# Reading the interface between a nanobody and a DUF2442 protein

The target, a bacterial DUF2442 domain-containing protein: MKYPRINYIEILENYKIFVIFNNGQIKIYSVSNLLNEKPFTAFRDKNLFLNAKKEQNGYGIIWNDEIDISEYEIWKNGKNIINLKNL

The starting binder, a 120-residue nanobody (VHH): QVQLVETGGGLVQAGGSLRLSCAASGNTSSARLIGWFRQAPGKQRELVAAIIKNGKLVYADSVKGRFTISRDNTKGSVYLQMNSLKPEDTAVYYCAALFISPRIGPTDYWGRGTQVTVSS

Predicted complex (target, then binder):
Amino acid sequence: MKYPRINYIEILENYKIFVIFNNGQIKIYSVSNLLNEKPFTAFRDKNLFLNAKKEQNGYGIIWNDEIDISEYEIWKNGKNIINLKNL
Amino acid sequence: QVQLVETGGGLVQAGGSLRLSCAASGNTSSARLIGWFRQAPGKQRELVAAIIKNGKLVYADSVKGRFTISRDNTKGSVYLQMNSLKPEDTAVYYCAALFISPRIGPTDYWGRGTQVTVSS
């Protein structure tokens, strides 16, 4: 296993997801750029998007049998939001 | 504006315990996350334990079962009980509050940190 697992998720406004990993890193991931690509076009139904669940072992985020996003995608392409420069 | 002040750090032998306290000035009730981060020399800062706005507690895997985060809801103070300490827990521990606003995005507030040193 090369990448941290997801510990906690929460859906934010504007198609963003707040994600805490089990190694203590925190990212915000946006699906906005995916809204024109199958299967993610389904997220135009916001009720579907809001119903996200963390996969039981932290290997992804699941909306249904056809739509999930891996922890690797979120780790690789999520934005770090904790700024250590203020020290 | 939020100000955070940590106390309770120090030197302790492996297997020992310490209790960290974070006094918060300003309103932290709307924080997305309030909790404890740590940074050892040469390493990235990492979340240790946090209280999420919805009340859930989150722990890094490295401390699960040994550390307990708690909050005095009346004072807004946040505590970290650290048991079964190991030399690898040696770090500066920071109290932090993270806010996420739809308009301005994330804003984080940090204490100055308190040193925890665990000797073998």
């Amino acid at each position: 296993m090369k990448y941290p697992r997801i510990n906690y998720i929460e859906i934010l406004e504007n198609y963003k997801i707040f994600v805490i990993f089990n190694n203590g890193q925190i990212k915000i991931y946006s699906v906005s750029n995916l809204l024109n690509e199958k299967p993610f076009t389904a997220f135009r139904d916001k009720n579907l998007f809001l119903n996200a669940k963390k996969e039981q072992n932290g290997y992804g985020i699941i909306w249904n049998d056809e739509i999930d996003i891996s922890e690797y995608e979120i780790w690789k392409n999520g934005k770090n939001i904790i700024n250590l420069k203020n020290l | 504006q939020v100000q955070l002040v940590e106390t309770g750090g120090g030197l302790v032998q492996a297997g020992g315990s310490l209790r960290l306290s974070c006094a918060a000035s300003g309103n932290t009730s709307s924080a997305r996350l309030i909790g404890w981060f740590r940074q050892a020399p040469g390493k990235q800062r990492e979340l240790v334990a946090a209280i999420i706005k919805n009340g859930k507690l989150v722990y890094a895997d490295s401390v699960k079962g040994r550390f307990t985060i708690s909050r005095d809801n009346t004072k807004g103070s946040v505590y970290l009980q650290m048991n079964s300490l190991k030399p690898e827990d040696t770090a500066v521990y920071y109290c932090a509050a993270l806010f996420i606003s739809p308009r301005i995005g994330p804003t984080d507030y940090w204490g100055r940190g308190t040193q925890v040193t665990v000797s073998s």

The site lay across the target's β-strands, where Tyr8, Leu12, Phe18, Ile20, Ile26 and Ile28 formed a mostly hydrophobic surface beside acidic Glu10. It extended to loops containing Asn22, Ile81 and Ile82. The nanobody covered it with all three CDRs and part of its framework.

Every structure and outcome here reflects how a predictive model saw the interface, and none was measured in a lab. Numbering is sequential along each chain, with no antibody scheme applied. Mutations were always in the binder, and each mutant was made from and compared with the running best.

## 1. I52M

Ile52 in CDR2 rested against the target's Tyr8. With methionine there, predicted binding was stronger, and the mutant became the running best. Met52 kept that contact and also reached target Phe18 and Ile20, probably because a longer, unbranched side chain could extend farther across the hydrophobic surface.

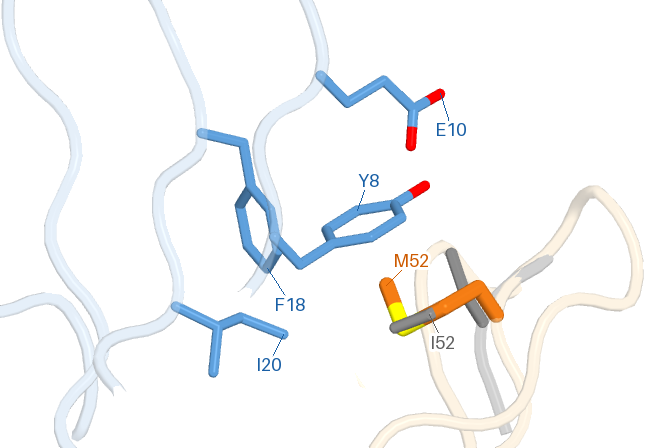
I52M beside target Tyr8, Glu10, Phe18 and Ile20, with the old side chain gray, the new one orange and target residues blue. Each close-up shows one of several predicted models, with close polar atoms joined by dashes; a bond that most other predictions lack is treated as absent in the text.

## 2. R32Y

Arg32 in CDR1 formed a salt bridge with target Glu10 and leaned on Phe18. Tyrosine was expected to hurt, so arginine stayed. Tyr32 hydrogen-bonded to Glu10 and packed against it, Leu12 and Phe18. The wider contact apparently did not make up for replacing a charge pair with a neutral hydroxyl.

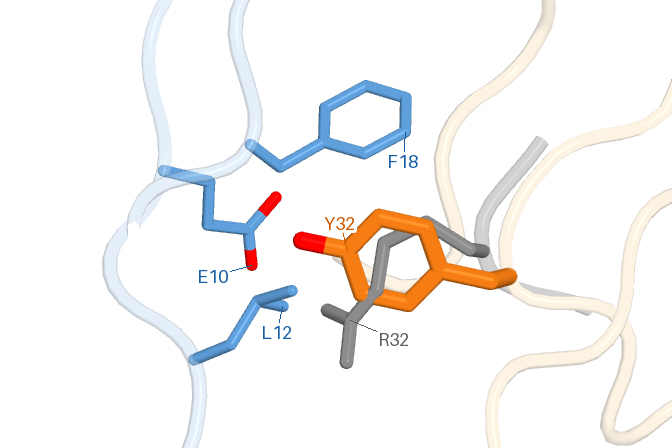
R32Y with target Glu10, Leu12 and Phe18.

## 3. L33N and I100V

Leu33 in CDR1 only grazed target Phe18, Ile20 and Ile26, while Ile100 in CDR3 sat on Leu12 and Phe18. This mutant was far less likely to bind, by the model, and was dropped.

The pose shifted, leaving Asn33 brushing target Glu10 and Val100 without a stable contact. Binder Arg32 lost both its salt bridge and its packing, and binder Arg45 left target Leu84. Removing hydrophobic bulk near Phe18 may have unseated the nanobody, though either mutation could be responsible.

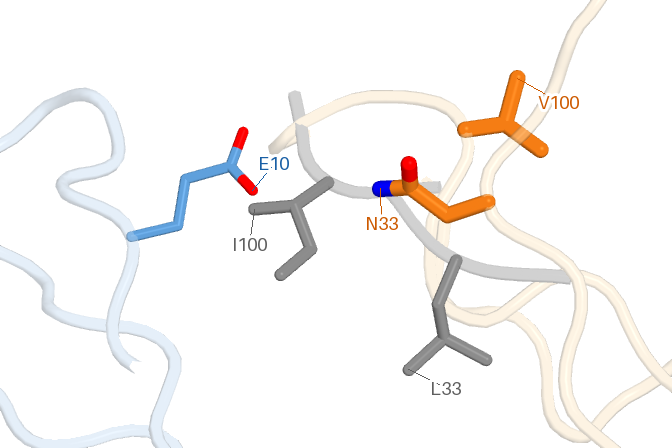
L33N and I100V with target Glu10, the old binder overlaid on the new pose.

## 4. R32S and Y59G

Arg32 engaged target Glu10 and Phe18, and Tyr59 in CDR2 made a backbone hydrogen bond to target Asn7. Predicted binding was weaker, and neither mutation was kept. Gly59 preserved the backbone bond, but Ser32 made no lasting contact. That loss is a plausible cause, although glycine could also have loosened CDR2.

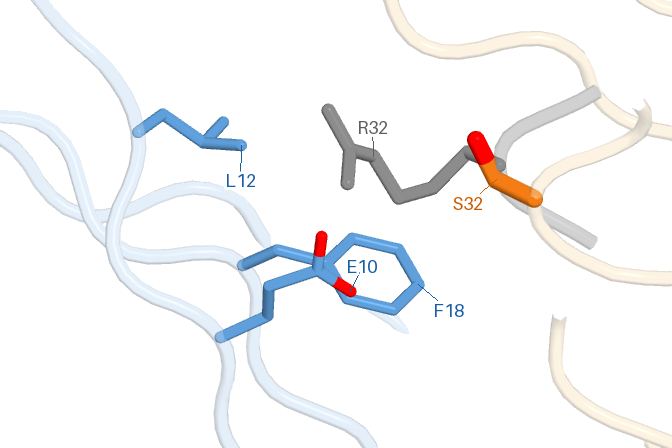
R32S with target Glu10, Leu12 and Phe18.

## 5. N54L and D108H

Asn54 in CDR2 hydrogen-bonded to target Tyr8, and Asp108 in CDR3 to target Asn86. The mutant was expected to be a weaker binder and was set aside. Leu54 now touched target Glu10, and His108 touched Ile82. Both hydrogen bonds had given way to packing, and leucine against a carboxylate was probably poor compensation.

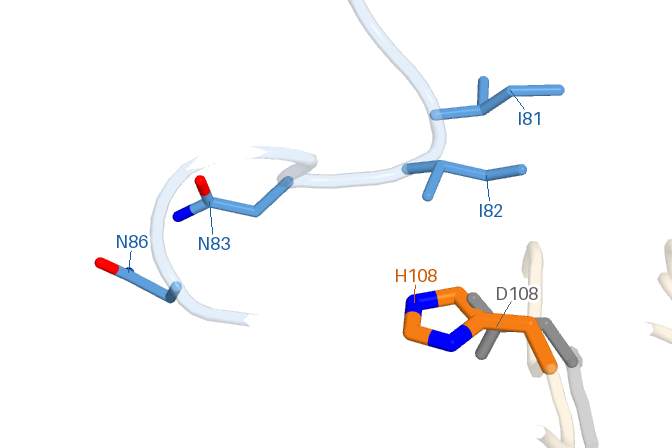
D108H with target Ile81, Ile82, Asn83 and Asn86.

## 6. L98I

Leu98 in CDR3 lay against target Phe18 and Ile81. Predicted binding was about the same with isoleucine, so leucine remained. Ile98 contacted Ile81 and Ile82 instead, seemingly an even trade of hydrophobic partners.

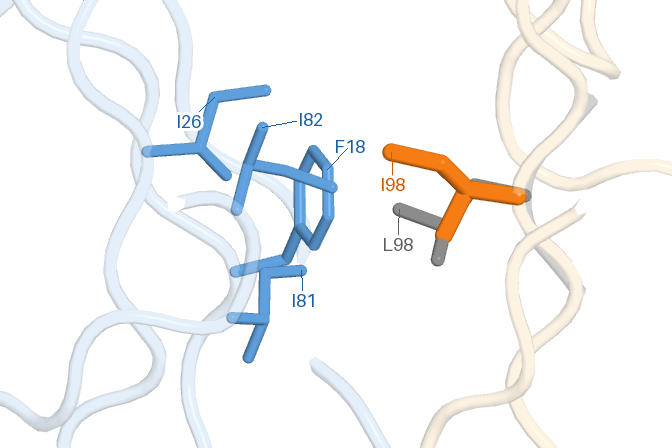
L98I with target Phe18, Ile26, Ile81 and Ile82.

## 7. L33M and Y59R

Leu33 skimmed target Phe18, Ile20 and Ile26, and the backbone of Tyr59 bonded to target Asn7. Together the mutations were expected to hurt and were discarded. Met33 settled against Ile26 and Arg59 kept the backbone bond, but binder Glu46 lost contact with target Gly24. The tyrosine ring may have helped position the nearby framework, though its removal was not tested alone.

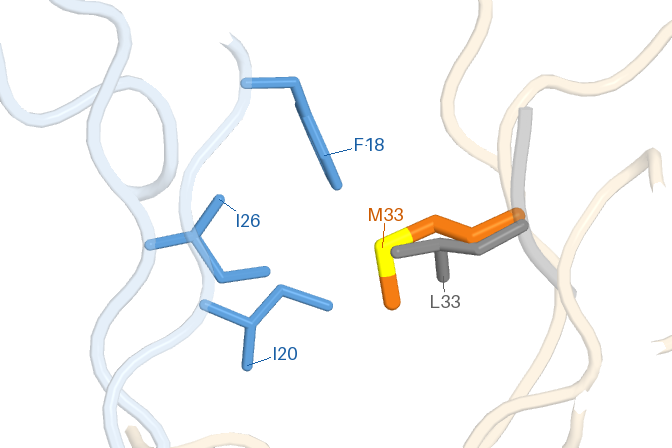
L33M with target Phe18, Ile20 and Ile26.

## 8. M52Y

Met52 spanned target Tyr8, Phe18 and Ile20. Tyrosine made the nanobody far less likely to bind, by the model, and methionine stayed. The mutant could not be placed on the target with confidence, so there were no reliable contacts to interpret. A rigid, bulky ring may not fit where methionine could bend.

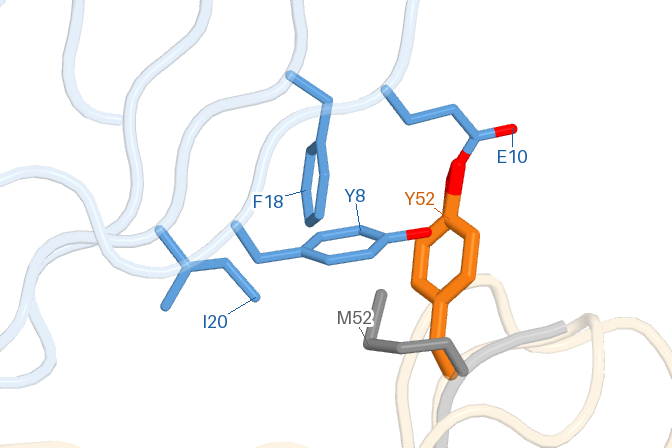
M52Y with target Tyr8, Glu10, Phe18 and Ile20.

## 9. V58F and Y59L

Val58 in CDR2 touched target Tyr8 and Ile20, next to the bond from Tyr59 to target Asn7. Predicted binding was weaker, leaving the running best unchanged. Phe58 contacted target Asn7, Ile20 and Gly24 but not Tyr8, while Leu59 lost the backbone bond and only grazed Asn7. Binder Glu46 and Met52 also came away from target Gly24 and Phe18, respectively. The larger ring may have wedged CDR2 out of place.

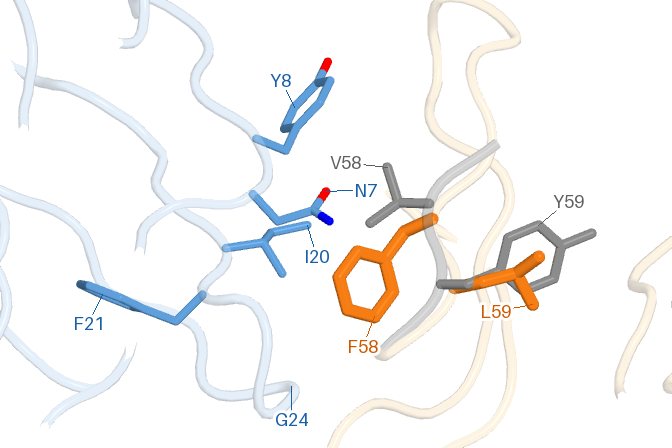
V58F and Y59L with target Asn7, Tyr8, Ile20, Phe21 and Gly24.

## 10. P106I

Pro106 in CDR3 contacted target Ile81. Isoleucine was expected to help, and it joined Met52 in the running best. Ile106 retained Ile81 and added target Ile28, suggesting that a projecting aliphatic side chain covered surface that the compact proline ring missed.

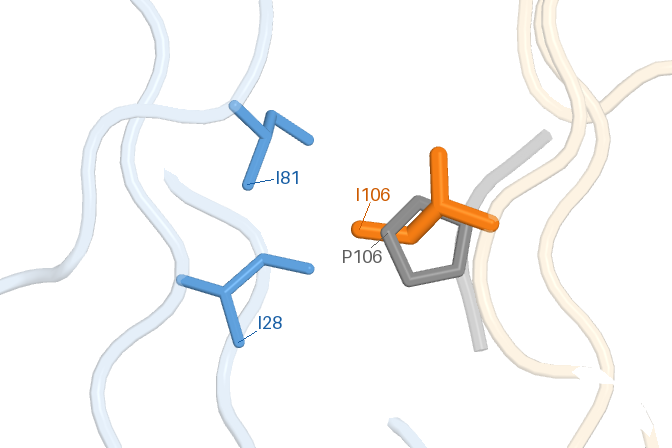
P106I with target Ile28 and Ile81.

## 11. K56R

Lys56 in CDR2 lay along target Tyr8. The arginine mutant was about as likely to bind, by the model, and was not adopted. Arg56 made the same contact, and either long side chain could presumably cover the ring.

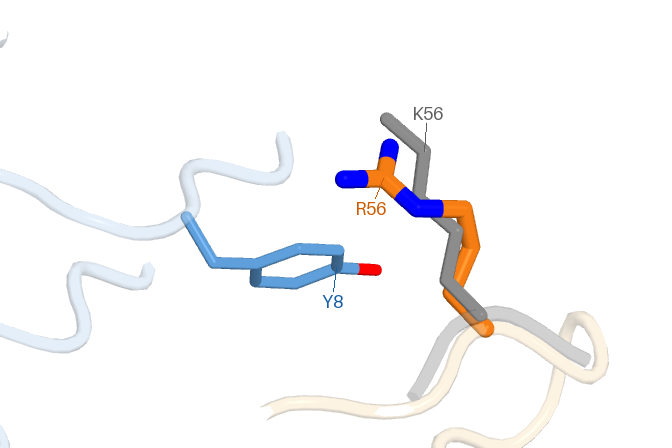
K56R with target Tyr8.

## 12. R32F and N54H

Arg32 packed against target Glu10 and Phe18 while holding its salt bridge, and Asn54 bonded to target Tyr8. Predicted binding hardly changed, so the running best stood. Phe32 covered Glu10, Leu12 and Phe18, His54 preserved the hydrogen bond, and binder Met52 lost target Ile20.

Ring packing may have offset the missing salt bridge. Tyrosine had fared worse with similar contacts, perhaps because its hydroxyl was costly to bury, but N54H clouds that comparison.

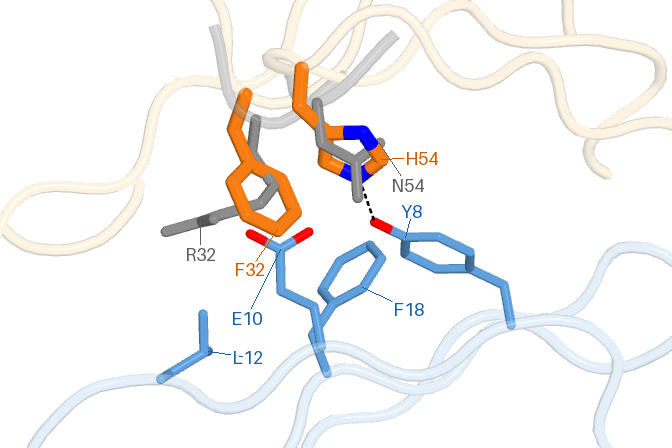
R32F and N54H with target Tyr8, Glu10, Leu12 and Phe18.

## 13. R32F and L98Y

Arg32 still met target Glu10 and Phe18, and Leu98 now touched only Phe18. This mutant was expected to be a stronger binder, and both mutations were carried forward.

Phe32 again covered target Glu10, Leu12 and Phe18, while Tyr98 lay against target Ile81 and hydrogen-bonded to its backbone. In the binder's framework, Gln44 and the Arg45 backbone picked up target Asn83, and Leu47 reached target Ile26. Binder Met52 lost target Ile20, and Ile106 lost Ile81. Since R32F had been neutral with another partner, the ring at 98 may have made the difference by seating the target's loop better, but L98Y was never tried alone.

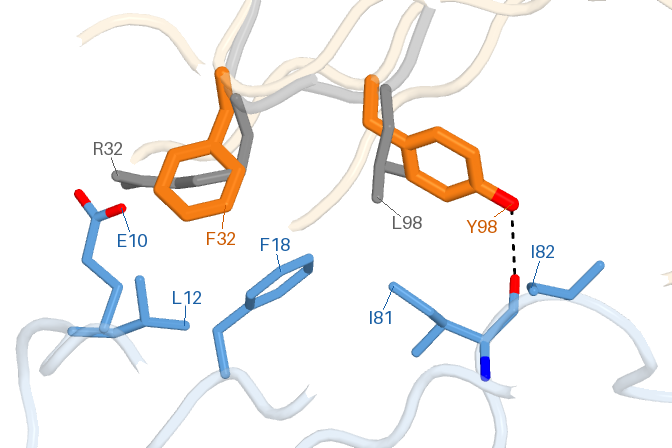
R32F and L98Y with target Glu10, Leu12, Phe18, Ile81 and Ile82.

## 14. F32K and M52I

Phe32 lay over target Glu10, Leu12 and Phe18, and Met52 over Tyr8 and Phe18. Predicted binding was much weaker, and the pair was rejected. Lys32 restored a salt bridge to Glu10 and kept Phe18 but lost Leu12, while Ile52 reached only Tyr8. Binder Ile106 regained target Ile81. Neither that contact nor the charge pair seemed to compensate for thinner coverage of the strands.

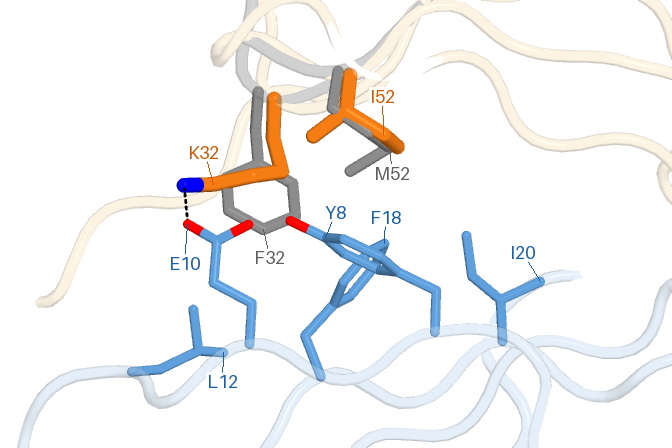
F32K and M52I with target Tyr8, Glu10, Leu12, Phe18 and Ile20.

## 15. Y98F

Tyr98 touched target Ile81 and bonded to its backbone. Removing the hydroxyl was expected to make little difference, and tyrosine was retained. Phe98 packed against target Ile81 and Ile82. Binder Leu33 gained target Phe18 as Met52 and Ile100 lost it, and binder Leu47 left target Ile26. The hydrogen bond therefore looked dispensable with a ring in place.

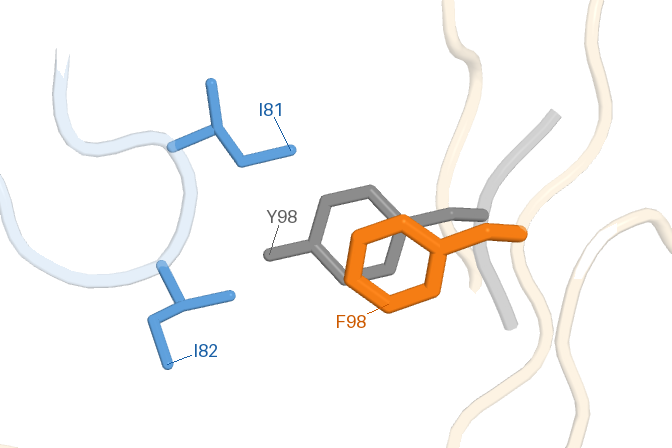
Y98F with target Ile81 and Ile82.

## 16. K56M

Lys56 still rested on target Tyr8. Methionine left predicted binding essentially level and was not kept. Met56 made the same contact, as arginine had, so this position probably contributed through packing more than charge.

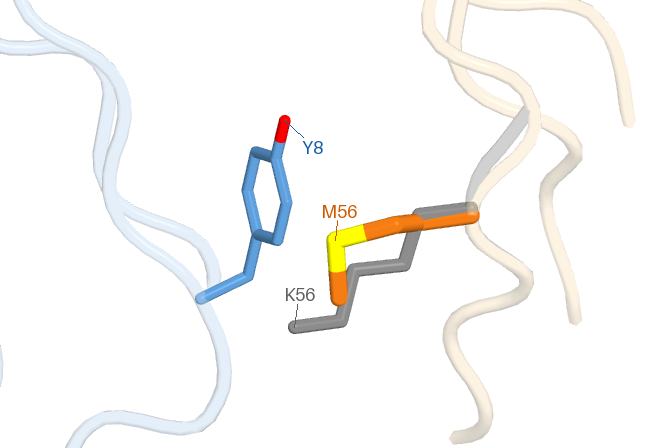
K56M with target Tyr8.

## 17. M52I

Met52 bridged target Tyr8 and Phe18. Reverting it alone made the nanobody less likely to bind, by the model, so methionine remained. Ile52 lost Phe18, binder Gln44 and Arg45 let go of target Asn83, and binder Tyr98 lost its bond to target Ile81.

This supported the idea that methionine's reach mattered. The drop was smaller than in mutant 14, implying that F32K had added harm there.

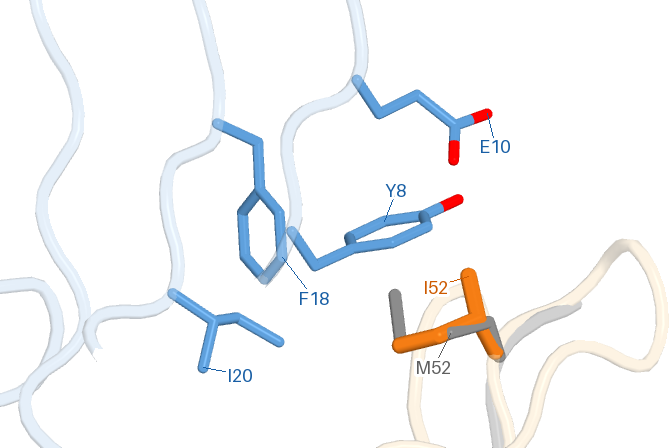
M52I with target Tyr8, Glu10, Phe18 and Ile20.

## 18. F32W and V58Y

Phe32 contacted target Glu10, Leu12 and Phe18, and Val58 contacted Tyr8 and Ile20. The mutant was expected to be a far weaker binder and went no further.

Trp32 lost Phe18. Tyr58 left Tyr8, packed against target Asn7 and Ile20, and bonded to the backbone at target Phe21 and Gly24. Binder Met52 and Ile106 gained target Ile20 and Leu84, respectively, but binder Tyr59 lost its bond to Asn7 and the framework lost target Asn83. The larger rings may have disturbed the fit by more than the new bonds could repay.

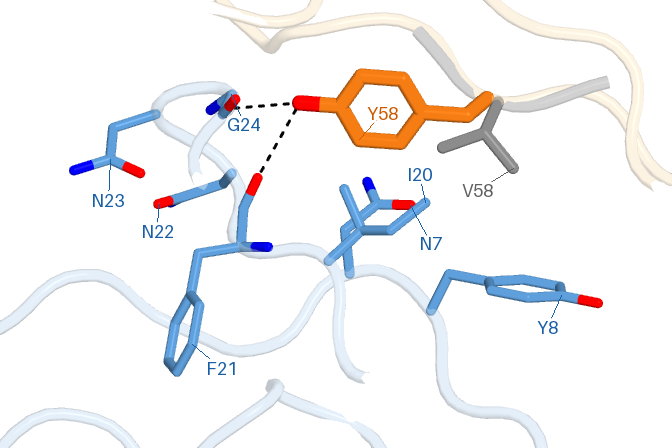
V58Y with target Asn7, Tyr8 and Ile20 through Gly24.

## 19. I100P and I106Y

In CDR3, Ile100 touched target Leu12 and Phe18, and Ile106 touched Ile28. Predicted binding was comparable, and both isoleucines stayed. Pro100 had no consistent contact, but Tyr106 spread over target Leu12, Ile28 and Ile81.

Elsewhere in the binder, Leu33 reached target Phe18, Met52 traded Phe18 for Ile20, and Lys53 formed a salt bridge with target Glu10. Binder Leu47 lost target Ile26, and Asp61 lost a hydrogen bond to target Asn22. The gains and losses apparently cancelled.

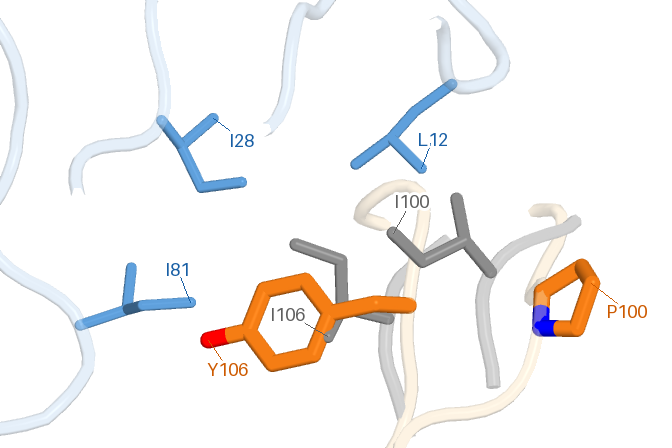
I100P and I106Y with target Leu12, Ile28 and Ile81, the old binder overlaid on the new pose.

## The final design and what the predictions favored

Mutant 13 was the best overall, carrying R32F, I52M, L98Y and P106I. Its interface was modelled with confidence, and its predicted binding was much stronger than the starting nanobody's.

Final sequence: QVQLVETGGGLVQAGGSLRLSCAASGNTSSAFLIGWFRQAPGKQRELVAAIMKNGKLVYADSVKGRFTISRDNTKGSVYLQMNSLKPEDTAVYYCAAYFISPRIGITDYWGRGTQVTVSS

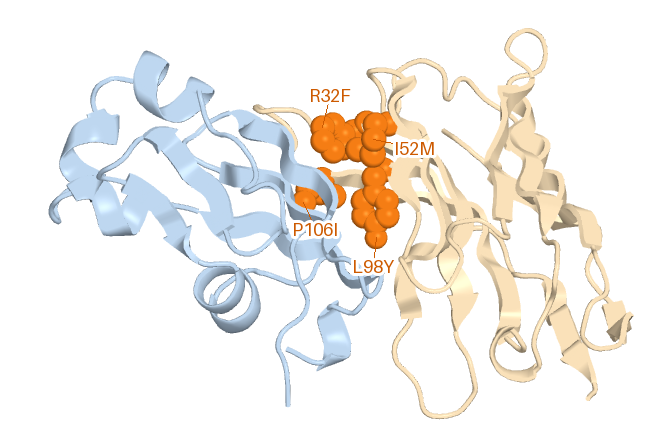
The final complex, with the target pale blue, the binder pale orange and side chains that differ from the start as orange spheres.

The predictions favored well-fitted hydrophobic coverage around target Phe18. The clearest evidence was for flexible methionine at binder position 52, spanning target Tyr8 and Phe18, and isoleucine at 106, reaching target Ile28. Phenylalanine at 32 and tyrosine at 98 helped as a pair, and phenylalanine served about equally at 98 against target Ile81.

Around target Tyr8, the favored arrangement was a small hydrophobic residue at binder position 58, a hydrogen-bonding one at 54 and a long side chain, charged or neutral, at 56. The binder's framework also carried the interface, although it was never varied: Phe37 and Trp110 met target Ile82, while Arg45, Leu47 and Asp61 made backbone bonds to target Gln25, Gly24 and Asn22, respectively.

The predictions argued against isoleucine or tyrosine at binder position 52 and tyrosine at 32. With less certainty, because the mutations came in pairs, they also disfavored serine, lysine or tryptophan at 32, aromatic rings at 58, and replacing Leu33 or Tyr59. On this surface, a new hydrogen bond or salt bridge was not enough to improve predicted binding when the surrounding fit suffered.